Nanobody design against a Paenibacillus WYL domain-containing protein

The target is a WYL domain-containing protein from Paenibacillus, possibly a single domain of it: MDFKKYVGRYAQIIYQDAKNQISQRRVFVYSLDGAHVRIFCLKAGAYRILKREQILAIVPEPARRHAI

The starting nanobody, numbered sequentially along its chain: QVQLQESGGGLVQAGGSLRLSCAASGRTSSLDSMAWFRQTPGKEREFVAAITLDDGIALYADSVKGRLTISRGNAKNTVSLQMNVLKPDDTAVYYCAAPQDSYGQRFDYWGQGTQVTVSS

Predicted structure:
């Protein structure tokens, strides 16, 4: 899974937390740091630091800028 | 409360195809995605695919990319899983899932599952 192409982009992810709960989230990916992905979680309104292994799937989110 | 009903499971030979369906009913007004998971005996439940209902954006586990396709069905709040080039390792109970919570779109609603058996 290549996260470099998502930096500076909106995405949807499937994420497994430390309690093995699985969620689908809309995020903005703003940087990578070794084994971590730094995101802003749109629904939560919060910055998160995720481990790459906890991201089970990722896909680009189209055209968020058109909503403005 | 959302109820999920899977259908389309069965026995198929390796290399074959199968199409699963899931319909959501009940309080579906806030429902924005649906997903497929699968489980084999003695193993943890595995994510397969998810799709957003409003715009059809699909996500896949790496293990199923190129073989399995999730899509929205013709009926409202319905999804399907097209399964091609099936392998014996795809044998599992397939569960439809949907998010319940307002905290992170966690998949808390589950169907009863449909058995898919792939014979060699």
């Amino acid at each position: 899974m290549d996260f470099k192409k998502y930096v500076g982009r909106y995405a949807q992810i499937i994420y497994q937390d430390a309690k093995n709960q699985i969620s689908q989230r809309r995020v903005f990916v703003y940087s990578l740091d070794g084994a971590h992905v730094r995101i802003f979680c749109l629904k939560a309104g919060a910055y998160r630091i995720l481990k790459r292994e906890q991201i089970l799937a990722i896909v680009p989110e189209p055209a968020r800028r058109h909503a403005i | 409360q959302v109820q999920l009903q899977e259908s389309g499971g069965g026995l198929v030979q390796a290399g074959g195809s199968l199409r699963l369906s899931c319909a959501a009913s009940g309080r579906t007004s806030s429902l924005d995605s649906m997903a497929w998971f699968r489980q084999t005996p003695g193993k943890e439940r595995e994510f397969v695919a998810a799709i957003t209902l409003d715009d059809g954006i699909a996500l896949y586990a790496d293990s199923v990319k190129g073989r399995l396709t999730i899509s929205r069905g013709n009926a409202k709040n319905t999804v399907s899983l097209q399964m091609n080039v099936l392998k014996p390792d795809d044998t599992a109970v397939y569960y439809c899932a949907a998010p319940q919570d307002s905290y992170g779109q966690r998949f808390d609603y589950w169907g009863q599952g449909t058995q898919v058996t792939v014979s060699s």

All structures and binding outcomes here are computed predictions, not measurements.

The first candidate gives the binder glycine in place of Ser33, valine in place of Arg106 and isoleucine in place of Phe107. It ranks far lower than the starting design, which remains the baseline. Originally, Ser33 in CDR1 hydrogen-bonds to target Gln24, and Arg106 in CDR3 rests against target Gln21. Its neighbor Phe107 pairs backbone to backbone with target Ile22 and lies along Ile22, Ser23 and Gln24. The candidate cannot be placed reliably on the target, and any of these mutations could be responsible.

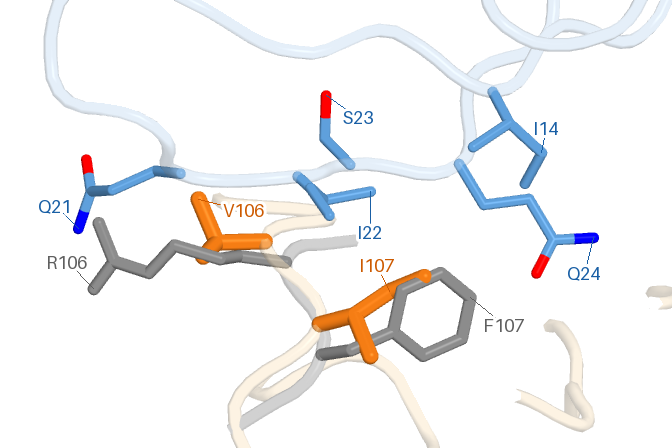
Isoleucine in place of Phe107 and valine in place of Arg106 near target Gln21 to Gln24, with old side chains gray, new ones orange and target residues blue. Dashes in these pictures mark polar contacts in a single prediction; the discussion ignores those that don't recur across predictions.

Next come leucine in place of Ile57, lysine in place of Arg106 and serine in place of Phe107. Computed binding goes down sharply, leaving no dependable pose. Binder Ile57, in CDR2, had touched target Val59 and Pro62. The leucine and lysine preserve their positions' chemistry, so loss of the aromatic ring is the likeliest cause, though it is not isolated here.

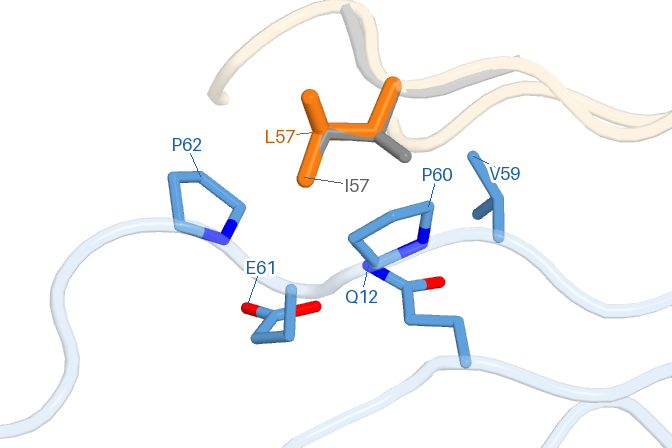
Leucine in place of Ile57, overlaid on the earlier pose near target Val59 and Pro62.

With threonine in place of Ala50 and aspartate in place of Ser102, predicted binding is much weaker. Ala50 in CDR2 only grazes target Ile14 and Gln24, and Ser102 in CDR3 just reaches target Lys43. An acid near that lysine looks reasonable, yet no convincing complex forms. The branched threonine may crowd a tight spot, but these light contacts do not settle the cause.

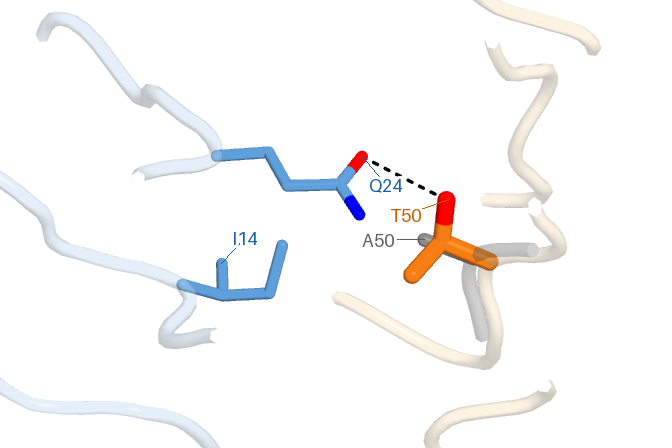
Threonine in place of Ala50 beside target Ile14 and Gln24.

A candidate with glycine in place of Asp54 and threonine in place of Gly104 ranks higher and becomes the baseline. Position 54, in CDR2, has no lasting target contact before or after, and position 104, in CDR3, loses its faint contact with target Ser23, Gln24 and Arg25. Elsewhere, binder Thr52 gains hydrogen bonds to target Gln12 and Gln24. The benefit is probably indirect, through loop shape, and cannot be assigned to either mutation alone.

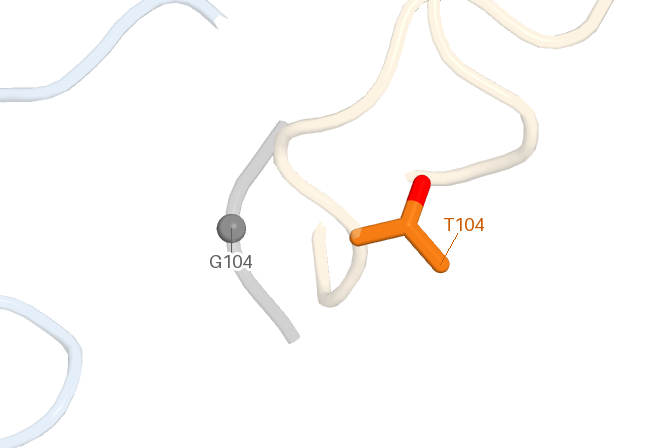
Threonine in place of Gly104, with the old binder overlaid on the new pose and no target residue close enough to draw.

Isoleucine in place of Leu31 leaves computed binding about the same, and the baseline stays. Neither side chain at this CDR1 position engages the target consistently.

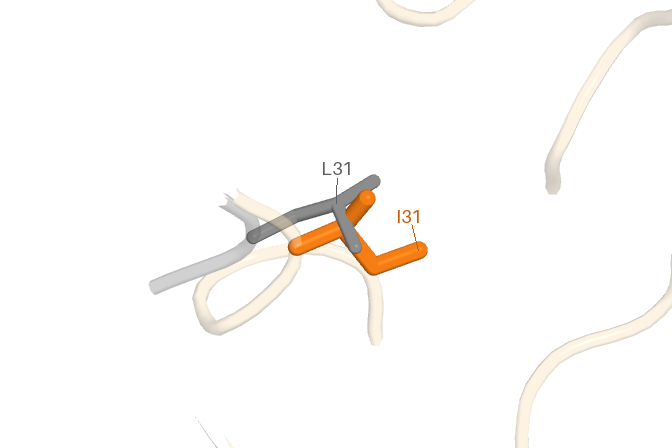
Isoleucine in place of Leu31, with no target residue close enough to draw.

Phenylalanine in place of Ala50, together with asparagine in place of Phe107, scores far below the baseline. The model finds no trustworthy arrangement. One mutation puts a ring where a methyl group already brushes target Ile14, while the other trades the ring along target Ile22 to Gln24 for a small polar amide. Either could disrupt the fit.

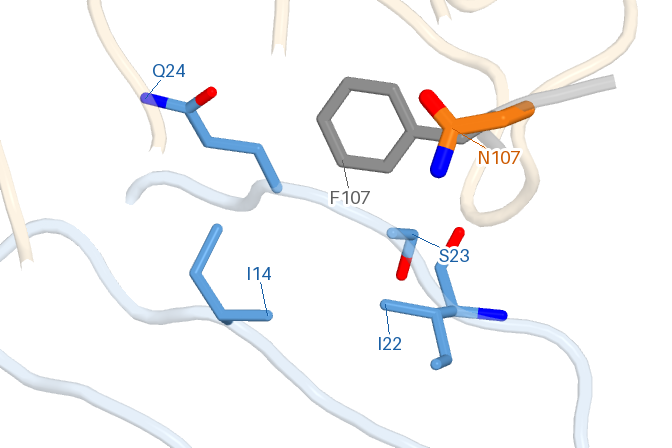
Asparagine in place of Phe107, overlaid on the earlier pose near target Ile14 and Ile22 to Gln24.

For glutamine in place of Thr52 and isoleucine in place of Phe107, the predicted effect is strongly negative, and the binding mode becomes uncertain. Glutamine may be too long to reproduce the threonine's hydrogen bonds to target Gln12 and Gln24. Isoleucine is hydrophobic but lacks the flat face that phenylalanine offers the target strand. Their separate effects are unknown.

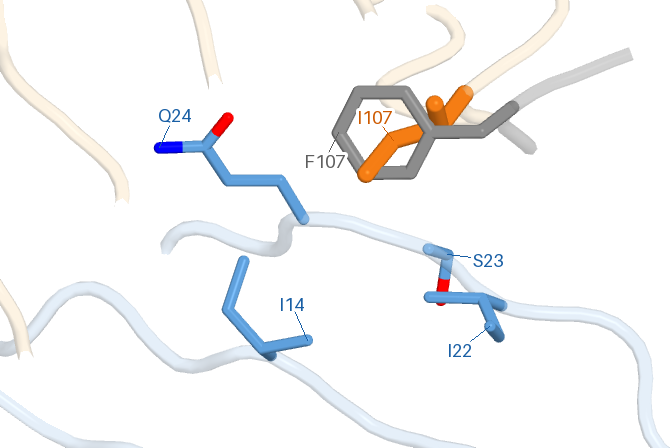
Isoleucine in place of Phe107 near target Ile14 and Ile22 to Gln24.

Lysine in place of Pro99 makes predicted binding stronger and is carried into the baseline. The proline in CDR3 had no persistent contact, whereas the lysine lies against target Gln24, and binder Asp101 now forms a salt bridge with target Lys43. The longer side chain supplies reach, and removing proline's backbone constraint may let the loop bring Asp101 to its partner.

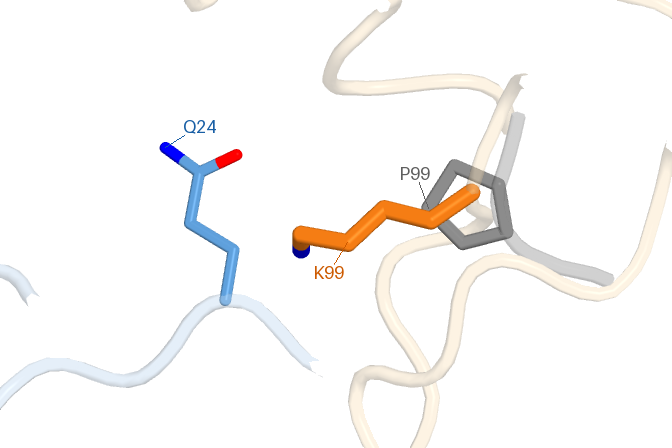
Lysine in place of Pro99 beside target Gln24.

With tryptophan in place of Phe107 as its only mutation, the next candidate ranks far lower. No reliable pose remains to show the backbone pairing with target Ile22 or the packing beside it. Aromatic character is therefore not enough, and the larger ring system probably does not fit.

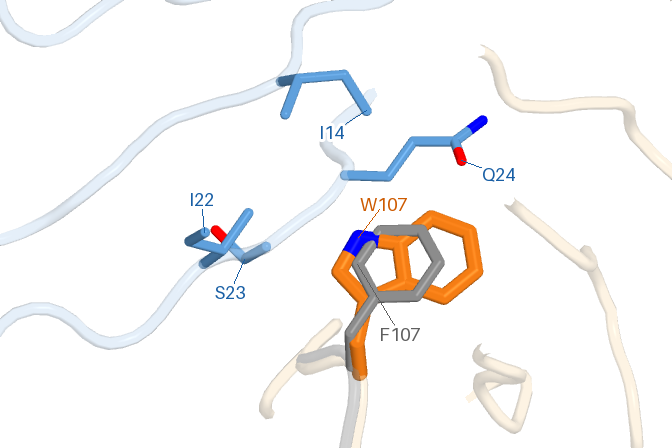
Tryptophan in place of Phe107 near target Ile14 and Ile22 to Gln24.

Arginine in place of Leu59 sends computed binding steeply down. This CDR2 leucine nestles against two target strands, touching Gln12, Ile13 and Ile14 on one and Ala57, Ile58 and Val59 on the other. The arginine version has no well-defined placement, plausibly because a long, charged side chain is costly to bury in such a hydrophobic patch.

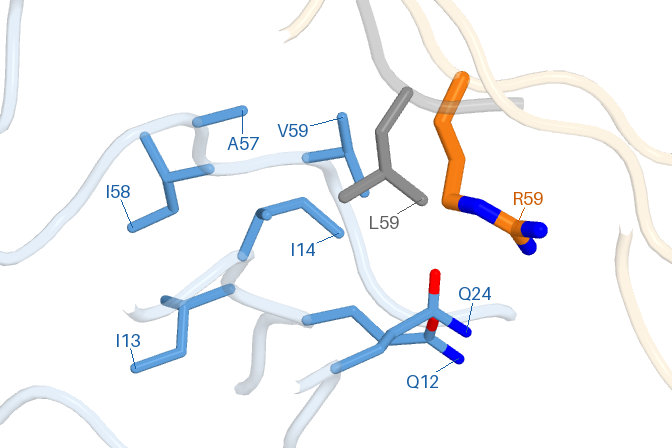
Arginine in place of Leu59 among target Gln12 to Ile14 and Ala57 to Val59.

Isoleucine in place of Thr52, serine in place of Asp55 and proline in place of Tyr103 together score above the baseline and replace it. Thr52, by now hydrogen-bonded only to target Gln24, gives way to a side chain that packs against both Gln12 and Gln24. Binder positions 55 and 103 lose marginal contacts with target Arg64 and Lys43, respectively. Binder Lys99 gains a hydrogen bond to target Gln24, and binder Ile57 shifts from target Pro62 to Glu61. Isoleucine may usefully cover the glutamines while lysine takes over the polar role, but no mutation can be credited individually.

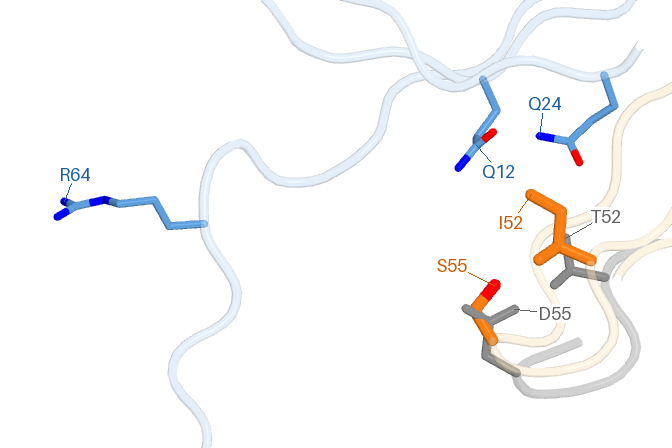
Isoleucine in place of Thr52 and serine in place of Asp55, with target Gln12, Gln24 and Arg64.

Predicted binding is far weaker with isoleucine in place of Ser33 and serine in place of Asp101, and the complex is no longer confidently modelled. Isoleucine has no hydroxyl for the hydrogen bond to target Gln24, and serine has no charge for the salt bridge to target Lys43. Either loss, or the added bulk at position 33, could explain the drop.

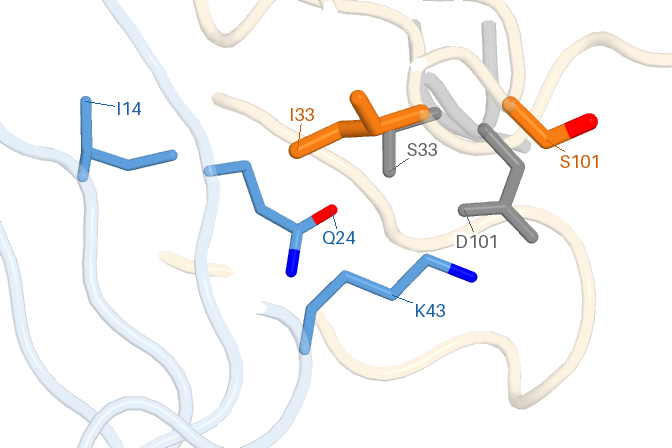
Isoleucine in place of Ser33 and serine in place of Asp101, overlaid on the earlier pose near target Gln24 and Lys43.

Glycine in place of Ser30 with threonine in place of Ala58 ranks about level with the baseline and is not kept. Position 30 in CDR1 makes no regular contact, and position 58 in CDR2 skims target Val59 with either side chain. Binder Ile57 exchanges target Glu61 for Gln12 without evident benefit.

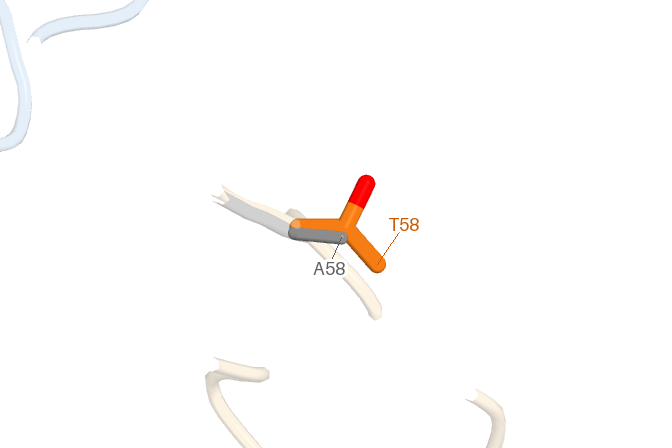
Threonine in place of Ala58, with no target residue close enough to draw.

The predicted effect of glycine in place of Ser29 is neutral, so the baseline stands. This CDR1 position has no stable hold on the target with either residue.

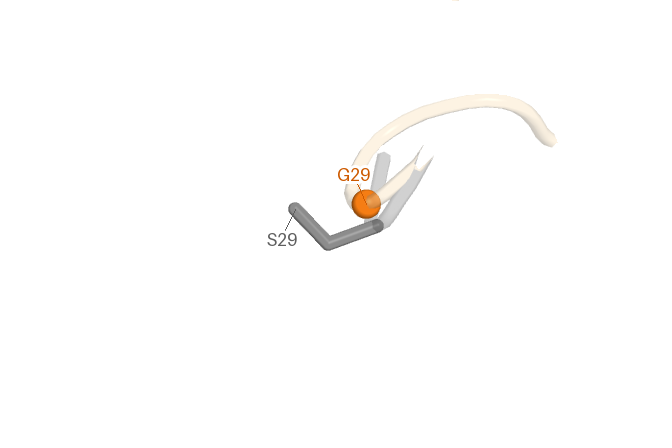
Glycine in place of Ser29, with no target residue close enough to draw.

Combining isoleucine in place of Leu31 with threonine in place of Ala58 scores about even with the baseline, which is retained. Position 31 still contributes no sustained contact and position 58 only grazes target Val59, although binder Ile57 again reaches target Gln12.

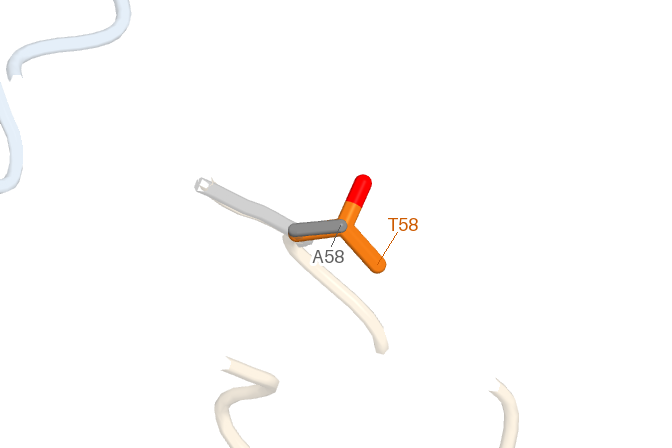
Threonine in place of Ala58, shown without target residues because none is close enough.

Serine in place of Phe107, this time alone, ranks far lower and yields no credible pose. Serine could in principle make the same backbone hydrogen bond to target Ile22. The result suggests that this pairing needs the support of the ring lying along target Ile22 to Gln24.

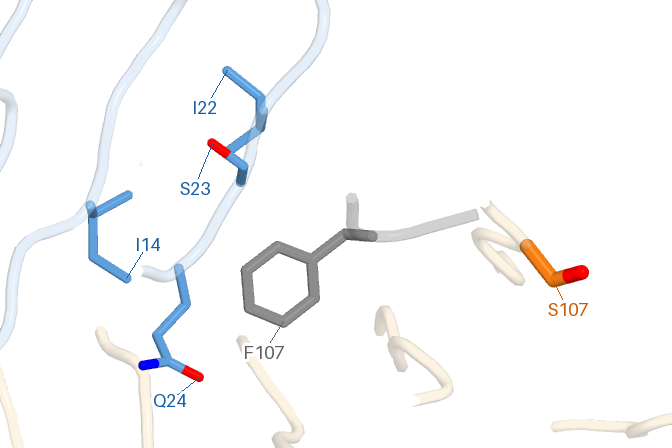
Serine in place of Phe107, overlaid on the earlier pose near target Ile14 and Ile22 to Gln24.

Threonine in place of Ala58, on its own, leaves predicted binding essentially unchanged and is not adopted. Its contact with target Val59 stays slight. Binder Ile57 picks up target Gln12 and binder Arg106 forms a salt bridge with target Asp17, but these added contacts bring no clear gain.

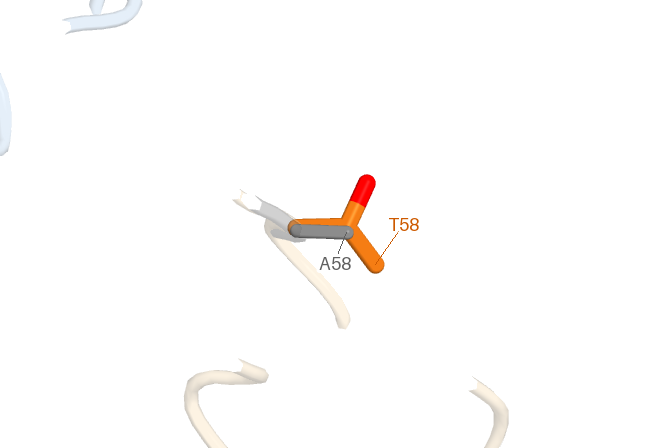
Threonine in place of Ala58, with no target residue near enough to appear.

The best design carries Ile52, Gly54, Ser55, Lys99, Pro103 and Thr104. It ranks far higher than the start and has a confidently predicted interface. Its sequence is: QVQLQESGGGLVQAGGSLRLSCAASGRTSSLDSMAWFRQTPGKEREFVAAIILGSGIALYADSVKGRLTISRGNAKNTVSLQMNVLKPDDTAVYYCAAKQDSPTQRFDYWGQGTQVTVSS

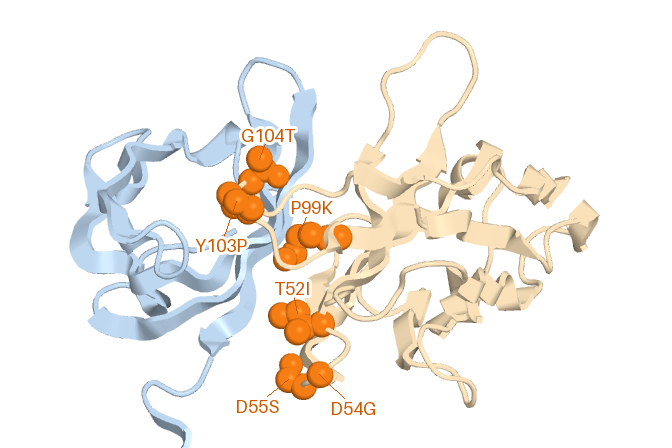
The final complex, with the target pale blue, the binder pale orange and side chains that differ from the start as orange spheres.

The predictions favor a binder that pairs its CDR3 backbone with the target's Gln21 to Gln24 strand, through Gln105 and Phe107, and covers the neighboring hydrophobic surface. Phenylalanine is the preferred residue at 107, where serine and tryptophan each cause a large predicted loss. Binder Leu59 suits the patch around target Ile14 and Val59, where arginine is best avoided. Framework Phe37 adds packing on target Ile22, and framework Phe47 on target Ile14, Leu56 and Ala57.

Around target Gln24, the favored arrangement combines small, polar Ser33, long Lys99 and hydrophobic Ile52, while acidic Asp101 meets target Lys43. Keeping Ser33, Asp101 and a small residue at binder position 50 is prudent, although the evidence comes only from combined mutations. The modest changes tried at binder positions 29, 30, 31 and 58 make little predicted difference.